The starting design was a nanobody directed at an AlpA family phage regulatory protein from Rhodobacterales. The target sequence used may represent just one domain of that protein.

Target sequence: MTQNATKSDLDTAARSKSGPDSLNGQTFLRDTQVAQRYGVSRVTIWRWVKDGHAFPKPIKLTDAVTRWKLSDLEAWEAARAAA

Starting nanobody: QVQLVESGGGLVQAGGSLRLSCAASGSTGSAFVMGWYRQAPGKQREVVATSFGGAHTLYADSVKGRFTISRDNDKNTVDLQMNNLKPEDTADYYCRALMLSPNGLELDYWGQGTQVTVSS

This is the structural model for those sequences.
Amino acid sequence: MTQNATKSDLDTAARSKSGPDSLNGQTFLRDTQVAQRYGVSRVTIWRWVKDGHAFPKPIKLTDAVTRWKLSDLEAWEAARAAA
Amino acid sequence: QVQLVESGGGLVQAGGSLRLSCAASGSTGSAFVMGWYRQAPGKQREVVATSFGGAHTLYADSVKGRFTISRDNDKNTVDLQMNNLKPEDTADYYCRALMLSPNGLELDYWGQGTQVTVSS
């Protein structure tokens, strides 16, 4: 079954400040958490988004809140580890 | 230009331990991915363990709980501690470093390998 998020659900996920957020079984990471995951700076994470490496793009949960889906990060990691 | 040199391979009895080390020479930056791969005779090369630079690591299911990958940024090395070795672990072991530049270039380096033989 496909889960559909409403704007209210996205606003709820966006308001968590204390670690990985979860919505409908999907974990979302902020840029600081993604940077910590890979041991690089936040600036590097945003450069990867802009400059390639097929790095997963984040989604905007609100005009002010941008998050990565953990599942997208895990798929990208698997592709890099296999190569 | 980066060269990767593996060391620590050898012959060991089943149940024994070995520690592989990989030193990066000529490196001027931090690798995004450093990992260990292996290739047994007649098989395709497979991932053993991958370090993504932070605390995040991945292990092949066949080695979880027995092998531990670690990095030392001061020595510019990545090590693989292999415990409770089995004959199935017999293979050539290769170090890999993947460098992701800020401007989109990817540089993928492989070592020449070190042989591990586990006797029954």

Residues are numbered sequentially along each chain, without an antibody numbering scheme. All structures here were computed, and each effect came from comparing predicted interfaces, with nothing measured.

The nanobody sat against a mostly helical surface. Its CDR1 residue F32 lay on target Y38, W48 and W76. In CDR2, F52 packed against target Y38 and E77, while H56 hydrogen-bonded to target R37 and E77. In CDR3, L100 rested on target W48 and H53, and R96, L98 and E106 gathered around target R80. Framework Y37 hydrogen-bonded to the backbone of target A81.

Each variant was built from, and compared with, the best design so far, called the reference.

## Variant 1: G104→E

In the presence of G104→E, predicted binding appeared essentially unaffected. The CDR3 glycine had only grazed target D51 and H53. Glutamate packed against D51 but brought two negative charges together, so contact and repulsion may have cancelled. The starting design remained the reference.

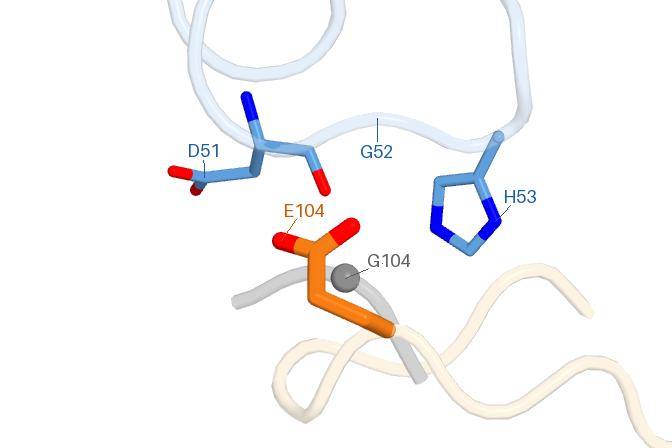
G104→E near target D51, G52 and H53, with the old side chain gray, the new one orange and target residues blue. Each close-up shows one of several predicted models, with close polar atoms joined by dashes; the text counts only contacts that most of the models share.

## Variant 2: H56→R

The prediction was that H56→R strengthened binding. In CDR2, histidine had hydrogen-bonded to target R37 and E77. Arginine still packed on both and formed a salt bridge with E77, which probably outweighed the cost of a positive charge near R37. Binder L58 also came to rest on target E77. This variant became the reference.

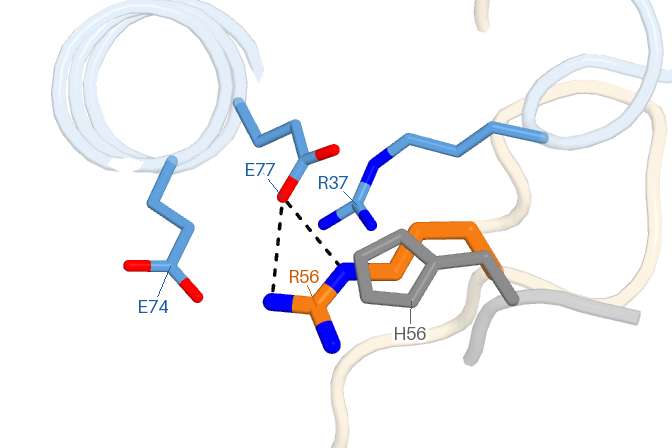
H56→R with target R37, E74 and E77.

## Variant 3: R56→D + L58→Y

Against the target, the R56→D + L58→Y form was predicted to perform worse than the reference. Reversing the charge at binder position 56 traded the salt bridge to target E77 for one to R37, and put aspartate near the similarly charged target E74. Tyrosine lost the leucine's packing on E77, and the pose shifted. Either CDR2 mutation could have been responsible, and neither was kept.

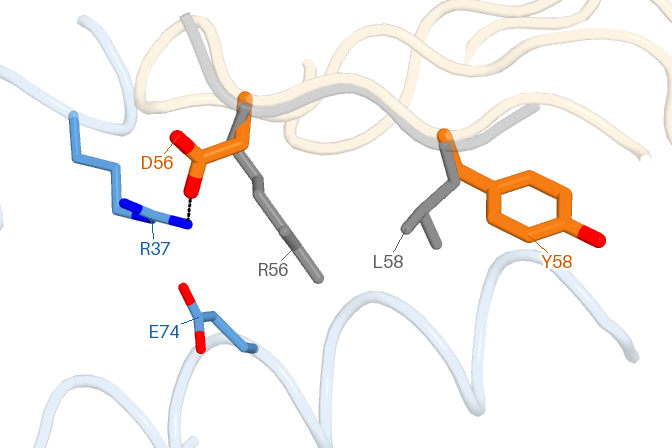
R56→D + L58→Y with target R37 and E74, the old binder overlaid on the new pose.

## Variant 4: G54→A + N103→Y

With G54→A + N103→Y, the reference was expected to be outperformed as a binder. In CDR2, alanine kept the glycine's backbone hydrogen bond to target Y38 and added packing on target G39. Binder A55 gained its own backbone bond to Y38. CDR3 position 103 had no lasting contact before or after, so the contacts pointed toward alanine, although the mutations were never separated. Both entered the new reference.

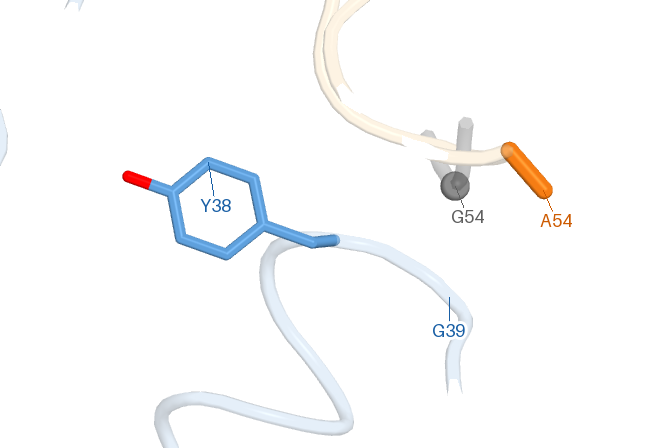
G54→A with target Y38 and G39, the old binder overlaid on the new pose.

## Variant 5: S30→N + P102→D

Much weaker binding was computed for S30→N + P102→D. Neither original residue had held a steady contact. In CDR1, asparagine brushed target G39, and in CDR3, aspartate hydrogen-bonded to target T44. However, the pose shifted, separating binder F32 from target W48, binder V33 from target W76 and binder F52 from target Y38. The new bond apparently could not pay for that rearrangement, and the pair was dropped.

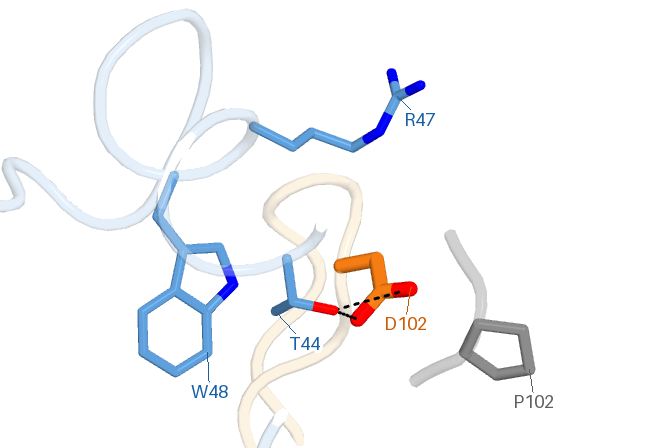
P102→D with target T44, R47 and W48, the old binder overlaid on the new pose.

## Variant 6: G53→P

With G53→P, modelled binding appeared greatly diminished. This CDR2 glycine had lightly touched target Y38, V40 and W48. Proline packed on target R37, Y38 and E77, but the nanobody adopted a different pose. Proline restricts the backbone far more than glycine, and this version of the loop may have accommodated it poorly. The reference stood.

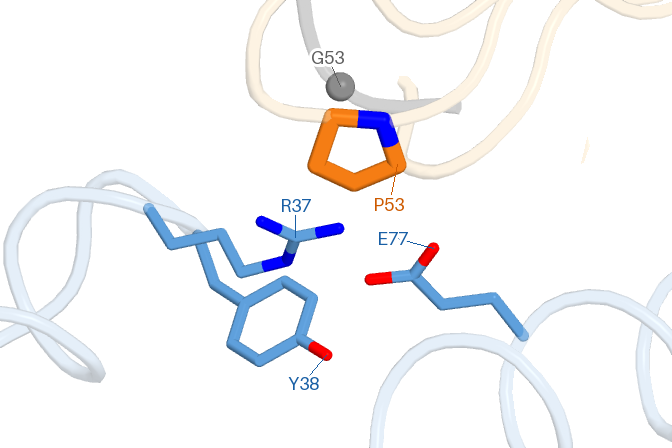
G53→P with target R37, Y38 and E77, the old binder overlaid on the new pose.

## Variant 7: G53→P + P102→D

The model suggested that G53→P + P102→D weakened binding. Proline packed on target Y38, while aspartate added a hydrogen bond to target T44 and a salt bridge to target R47. The pose shifted, and binder F52 lost target Y38 and W76. The setback was smaller than with proline alone, perhaps thanks to the aspartate's polar contacts, but the variant was not kept.

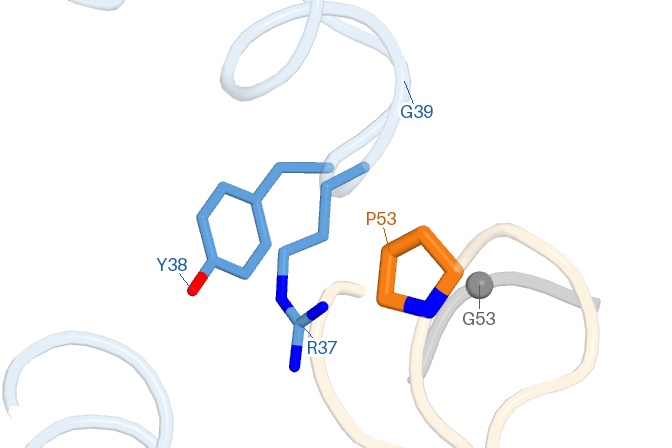
G53→P with target R37, Y38 and G39, the old binder overlaid on the new pose.

## Variant 8: S30→N

The S30→N form performed worse than the reference in the prediction. Serine had made no steady contact, and asparagine merely skimmed target Y38. Even so, the pose shifted, and binder F32 and V33 lost target W48 and W76 respectively, as in variant 5. The local contacts did not explain the movement. Serine stayed.

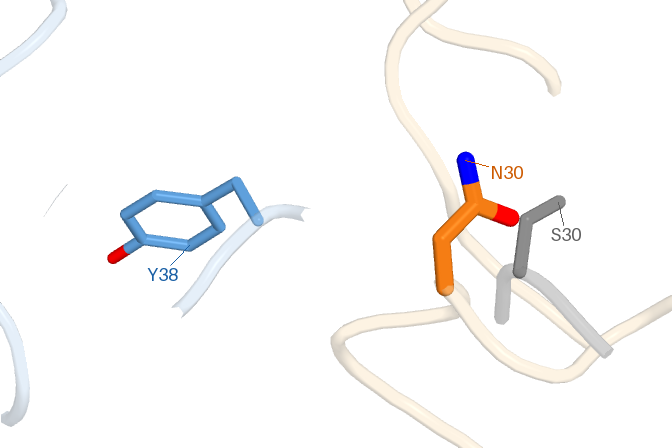
S30→N with target Y38, the old binder overlaid on the new pose.

## Variant 9: F32→Y + V33→R + R56→L

Against F32→Y + V33→R + R56→L, the reference was expected to remain by far the better binder. No reliable pose emerged, so only the old contacts could be read. Binder F32 had lain on target W48 and W76, V33 on target W76 and R80, and R56 had paired with target E77. Making the CDR1 pair more polar or removing the salt bridge could each have done harm.

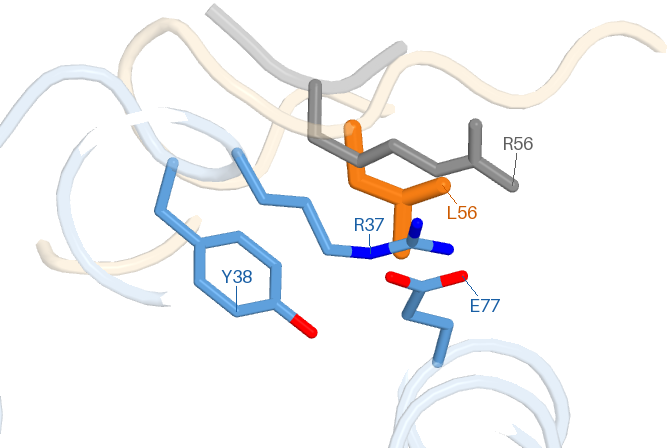
R56→L with target R37, Y38 and E77, the variant overlaid on the earlier design's pose.

## Variant 10: V33→I + L105→V

Computed binding was weaker for V33→I + L105→V. In CDR1, isoleucine kept the valine's contact with target R80 but exchanged target W76 for A81. CDR3 position 105 remained marginal. As the pose shifted, binder F32 lost target W48 and binder F52 lost target Y38 and W76. Reduced aromatic packing may have been the cost, and both mutations were discarded.

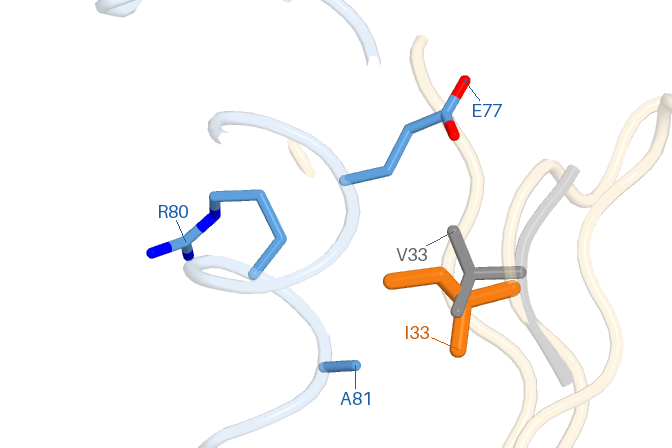
V33→I with target E77, R80 and A81, the old binder overlaid on the new pose.

## Variant 11: F32→Y + F52→Y + E106→T

In the presence of F32→Y + F52→Y + E106→T, predicted binding fell sharply, and the model could not place the nanobody with confidence. The binder's two phenylalanines had covered target Y38, W48 and W76, where added hydroxyls might have lacked partners. Threonine also removed the charge that paired CDR3 with target R80. No single cause could be assigned, and the reference stood.

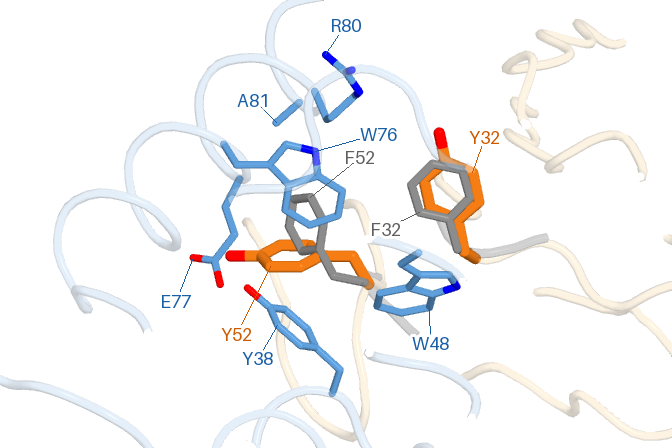
F52→Y + F32→Y with target Y38, W48, W76, E77, R80 and A81, the variant overlaid on the earlier design's pose.

## Variant 12: V33→L + F52→L + G53→P

The prediction was that V33→L + F52→L + G53→P strengthened binding. Binder position 33 moved from target W76 and R80 to A81. L52 kept only target E77, giving up Y38 and W76, while P53 packed on target R37 and Y38. In the shifted pose, binder F32 left target W48 for Y38 and R80, and binder A54 traded its backbone bond to target Y38 for packing on R37.

Proline had fared badly beside F52, so the smaller leucine may have made room for it, though this was not isolated. F32 had moved similarly in variants 3, 5 and 8, so that movement alone did not decide an outcome. All three mutations entered the new reference.

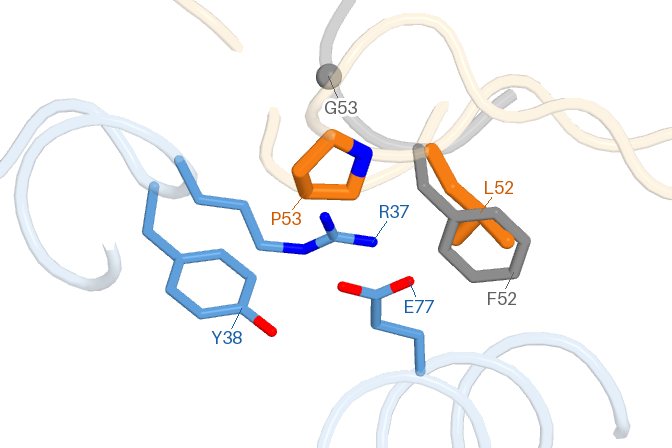
F52→L + G53→P with target R37, Y38 and E77, the old binder overlaid on the new pose.

## Variant 13: S30→N + A31→I + P102→D

The S30→N + A31→I + P102→D form was predicted to perform on a par with the reference. Binder N30 gained a hydrogen bond to the backbone of target Y38, while position 31 stayed out of steady contact. D102 preserved the proline's backbone bond to target W48 and added a bond to target T44. The loss of binder E106's hydrogen bond to target H53 may have offset these gains. The reference was unchanged.

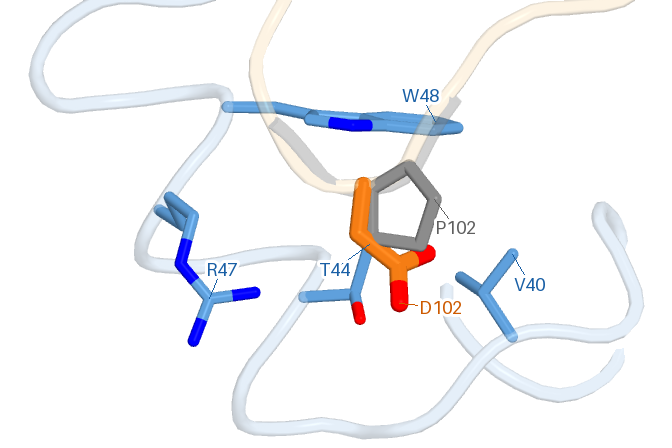
P102→D with target V40, T44, R47 and W48.

## Variant 14: S30→N + P102→D

With S30→N + P102→D, the reference was expected to be roughly matched and was retained. Binder N30 found no steady partner, while D102 again bonded to target T44 and W48. This same pair had been very costly in variant 5, where the pose moved. Its effect evidently depended on the surrounding sequence, and the extra bond to T44 brought no clear benefit.

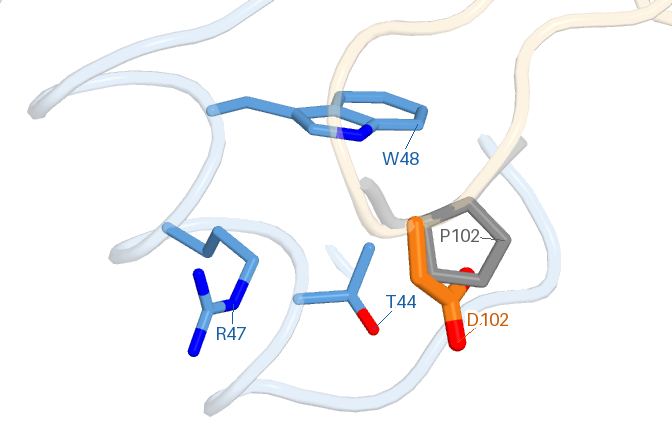
P102→D with target T44, R47 and W48.

## Variant 15: L33→F + L98→V + S101→Q

Far weaker binding was computed for L33→F + L98→V + S101→Q. Binder F33 reached target R80 as well as A81, but the shorter V98 lost R80, and binder R96 lost its bond to that residue's backbone. Q101 kept the serine's backbone bonds to target W48 and H53. A loosened CDR3 hold on R80 was a plausible cause, and the variant was set aside.

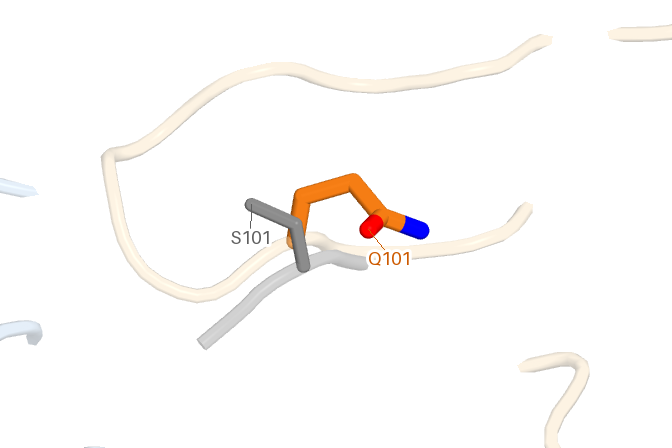
S101→Q, the old binder overlaid on the new pose, with no target residue close enough to be drawn.

## Variant 16: F32→L + L33→F + L105→I

With F32→L + L33→F + L105→I, modelled binding appeared diminished. Binder L32 kept target Y38 and W76 but lacked the phenylalanine's reach to E77 and R80. I105 lost a faint touch on target H53. Binder F33 again reached target R80 while binder L98 lost it, suggesting that the ring competed with CDR3 for this residue. None was carried forward.

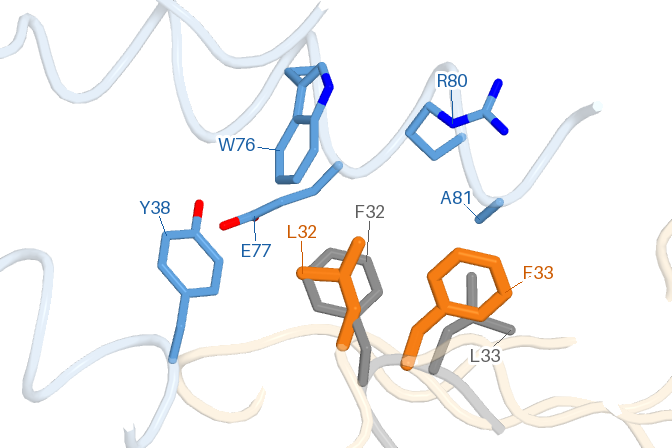
F32→L + L33→F with target Y38, W76, E77, R80 and A81.

## Variant 17: L100→F

The model suggested that L100→F greatly weakened binding. Phenylalanine touched the same target residues as leucine: W48, H53 and W76. Around it, however, binder S101 lost its backbone bond to target W48 and binder L98 lost target R80. The larger, rigid ring probably kept CDR3 from seating closely. Leucine stayed.

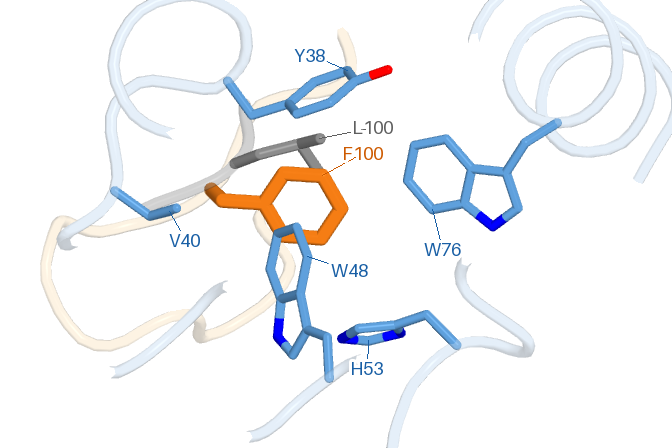
L100→F with target Y38, V40, W48, H53 and W76, the old binder overlaid on the new pose.

## Variant 18: L58→K + L100→F + S101→T

The L58→K + L100→F + S101→T form was predicted to perform far worse than the reference. Lysine gave up the leucine's packing on target A78. Binder F100 and T101 both held target W48 but lost H53. Since L100→F had been very costly alone, the other two mutations could not be judged separately. The reference stood.

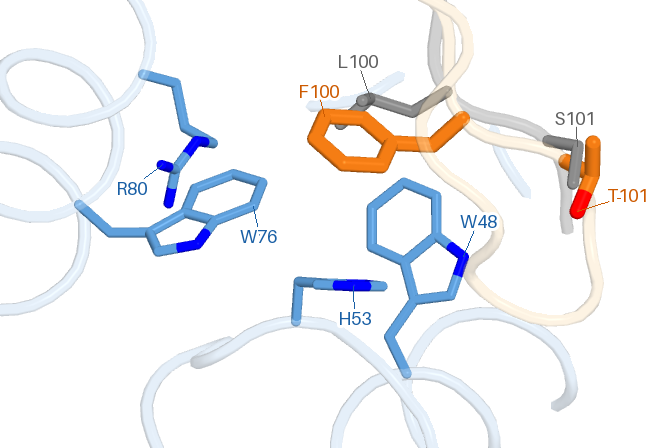
L100→F + S101→T with target W48, H53, W76 and R80.

## The final design

The best design was variant 12, carrying V33→L + F52→L + G53→P + G54→A + H56→R + N103→Y. It was predicted to bind far better than the starting nanobody, with a confidently modelled interface.

Final sequence: QVQLVESGGGLVQAGGSLRLSCAASGSTGSAFLMGWYRQAPGKQREVVATSLPAARTLYADSVKGRFTISRDNDKNTVDLQMNNLKPEDTADYYCRALMLSPYGLELDYWGQGTQVTVSS

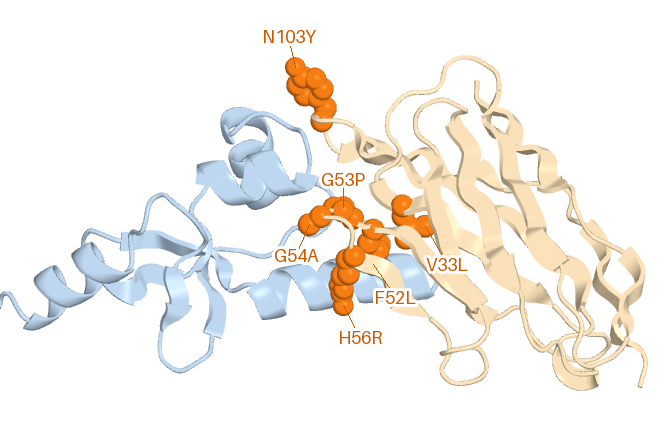
The whole final complex, with the target pale blue, the binder pale orange and side chains that differ from the start as orange spheres.

## What the target wanted

The predictions favored hydrophobic side chains of fitting size over the target's aromatic patch. Binder F32 spanned target Y38, W76, E77 and R80, while binder L100 fitted against target W48, H53 and W76. The backbone of binder S101 and P102 secured this region through hydrogen bonds, and binder Y103 lay on target R47.

In CDR2, they favored arginine at position 56, forming a salt bridge with target E77 and a hydrogen bond to the backbone of E74. Compact P53 and A54 covered target R37, with P53 also on Y38 and L58 on target A78. Proline was favored only in the company of binder L33 and L52.

Target R80 was held by a salt bridge from binder E106, packing from L98 and a bond from R96 to its backbone. Binder L33, Y37 and T50 surrounded target A81. These positions were varied only in combinations or not at all, so their individual importance remained uncertain.

The clearest predicted change to avoid was phenylalanine at binder position 100. Variants that replaced F32, put phenylalanine or arginine at 33, or removed the charge of R56 or E106 also fared worse, though always alongside other mutations. New polar contacts from positions 30 and 102 gave no net gain, so the predictions favored preserving the close fit of the loops over adding bonds at the rim.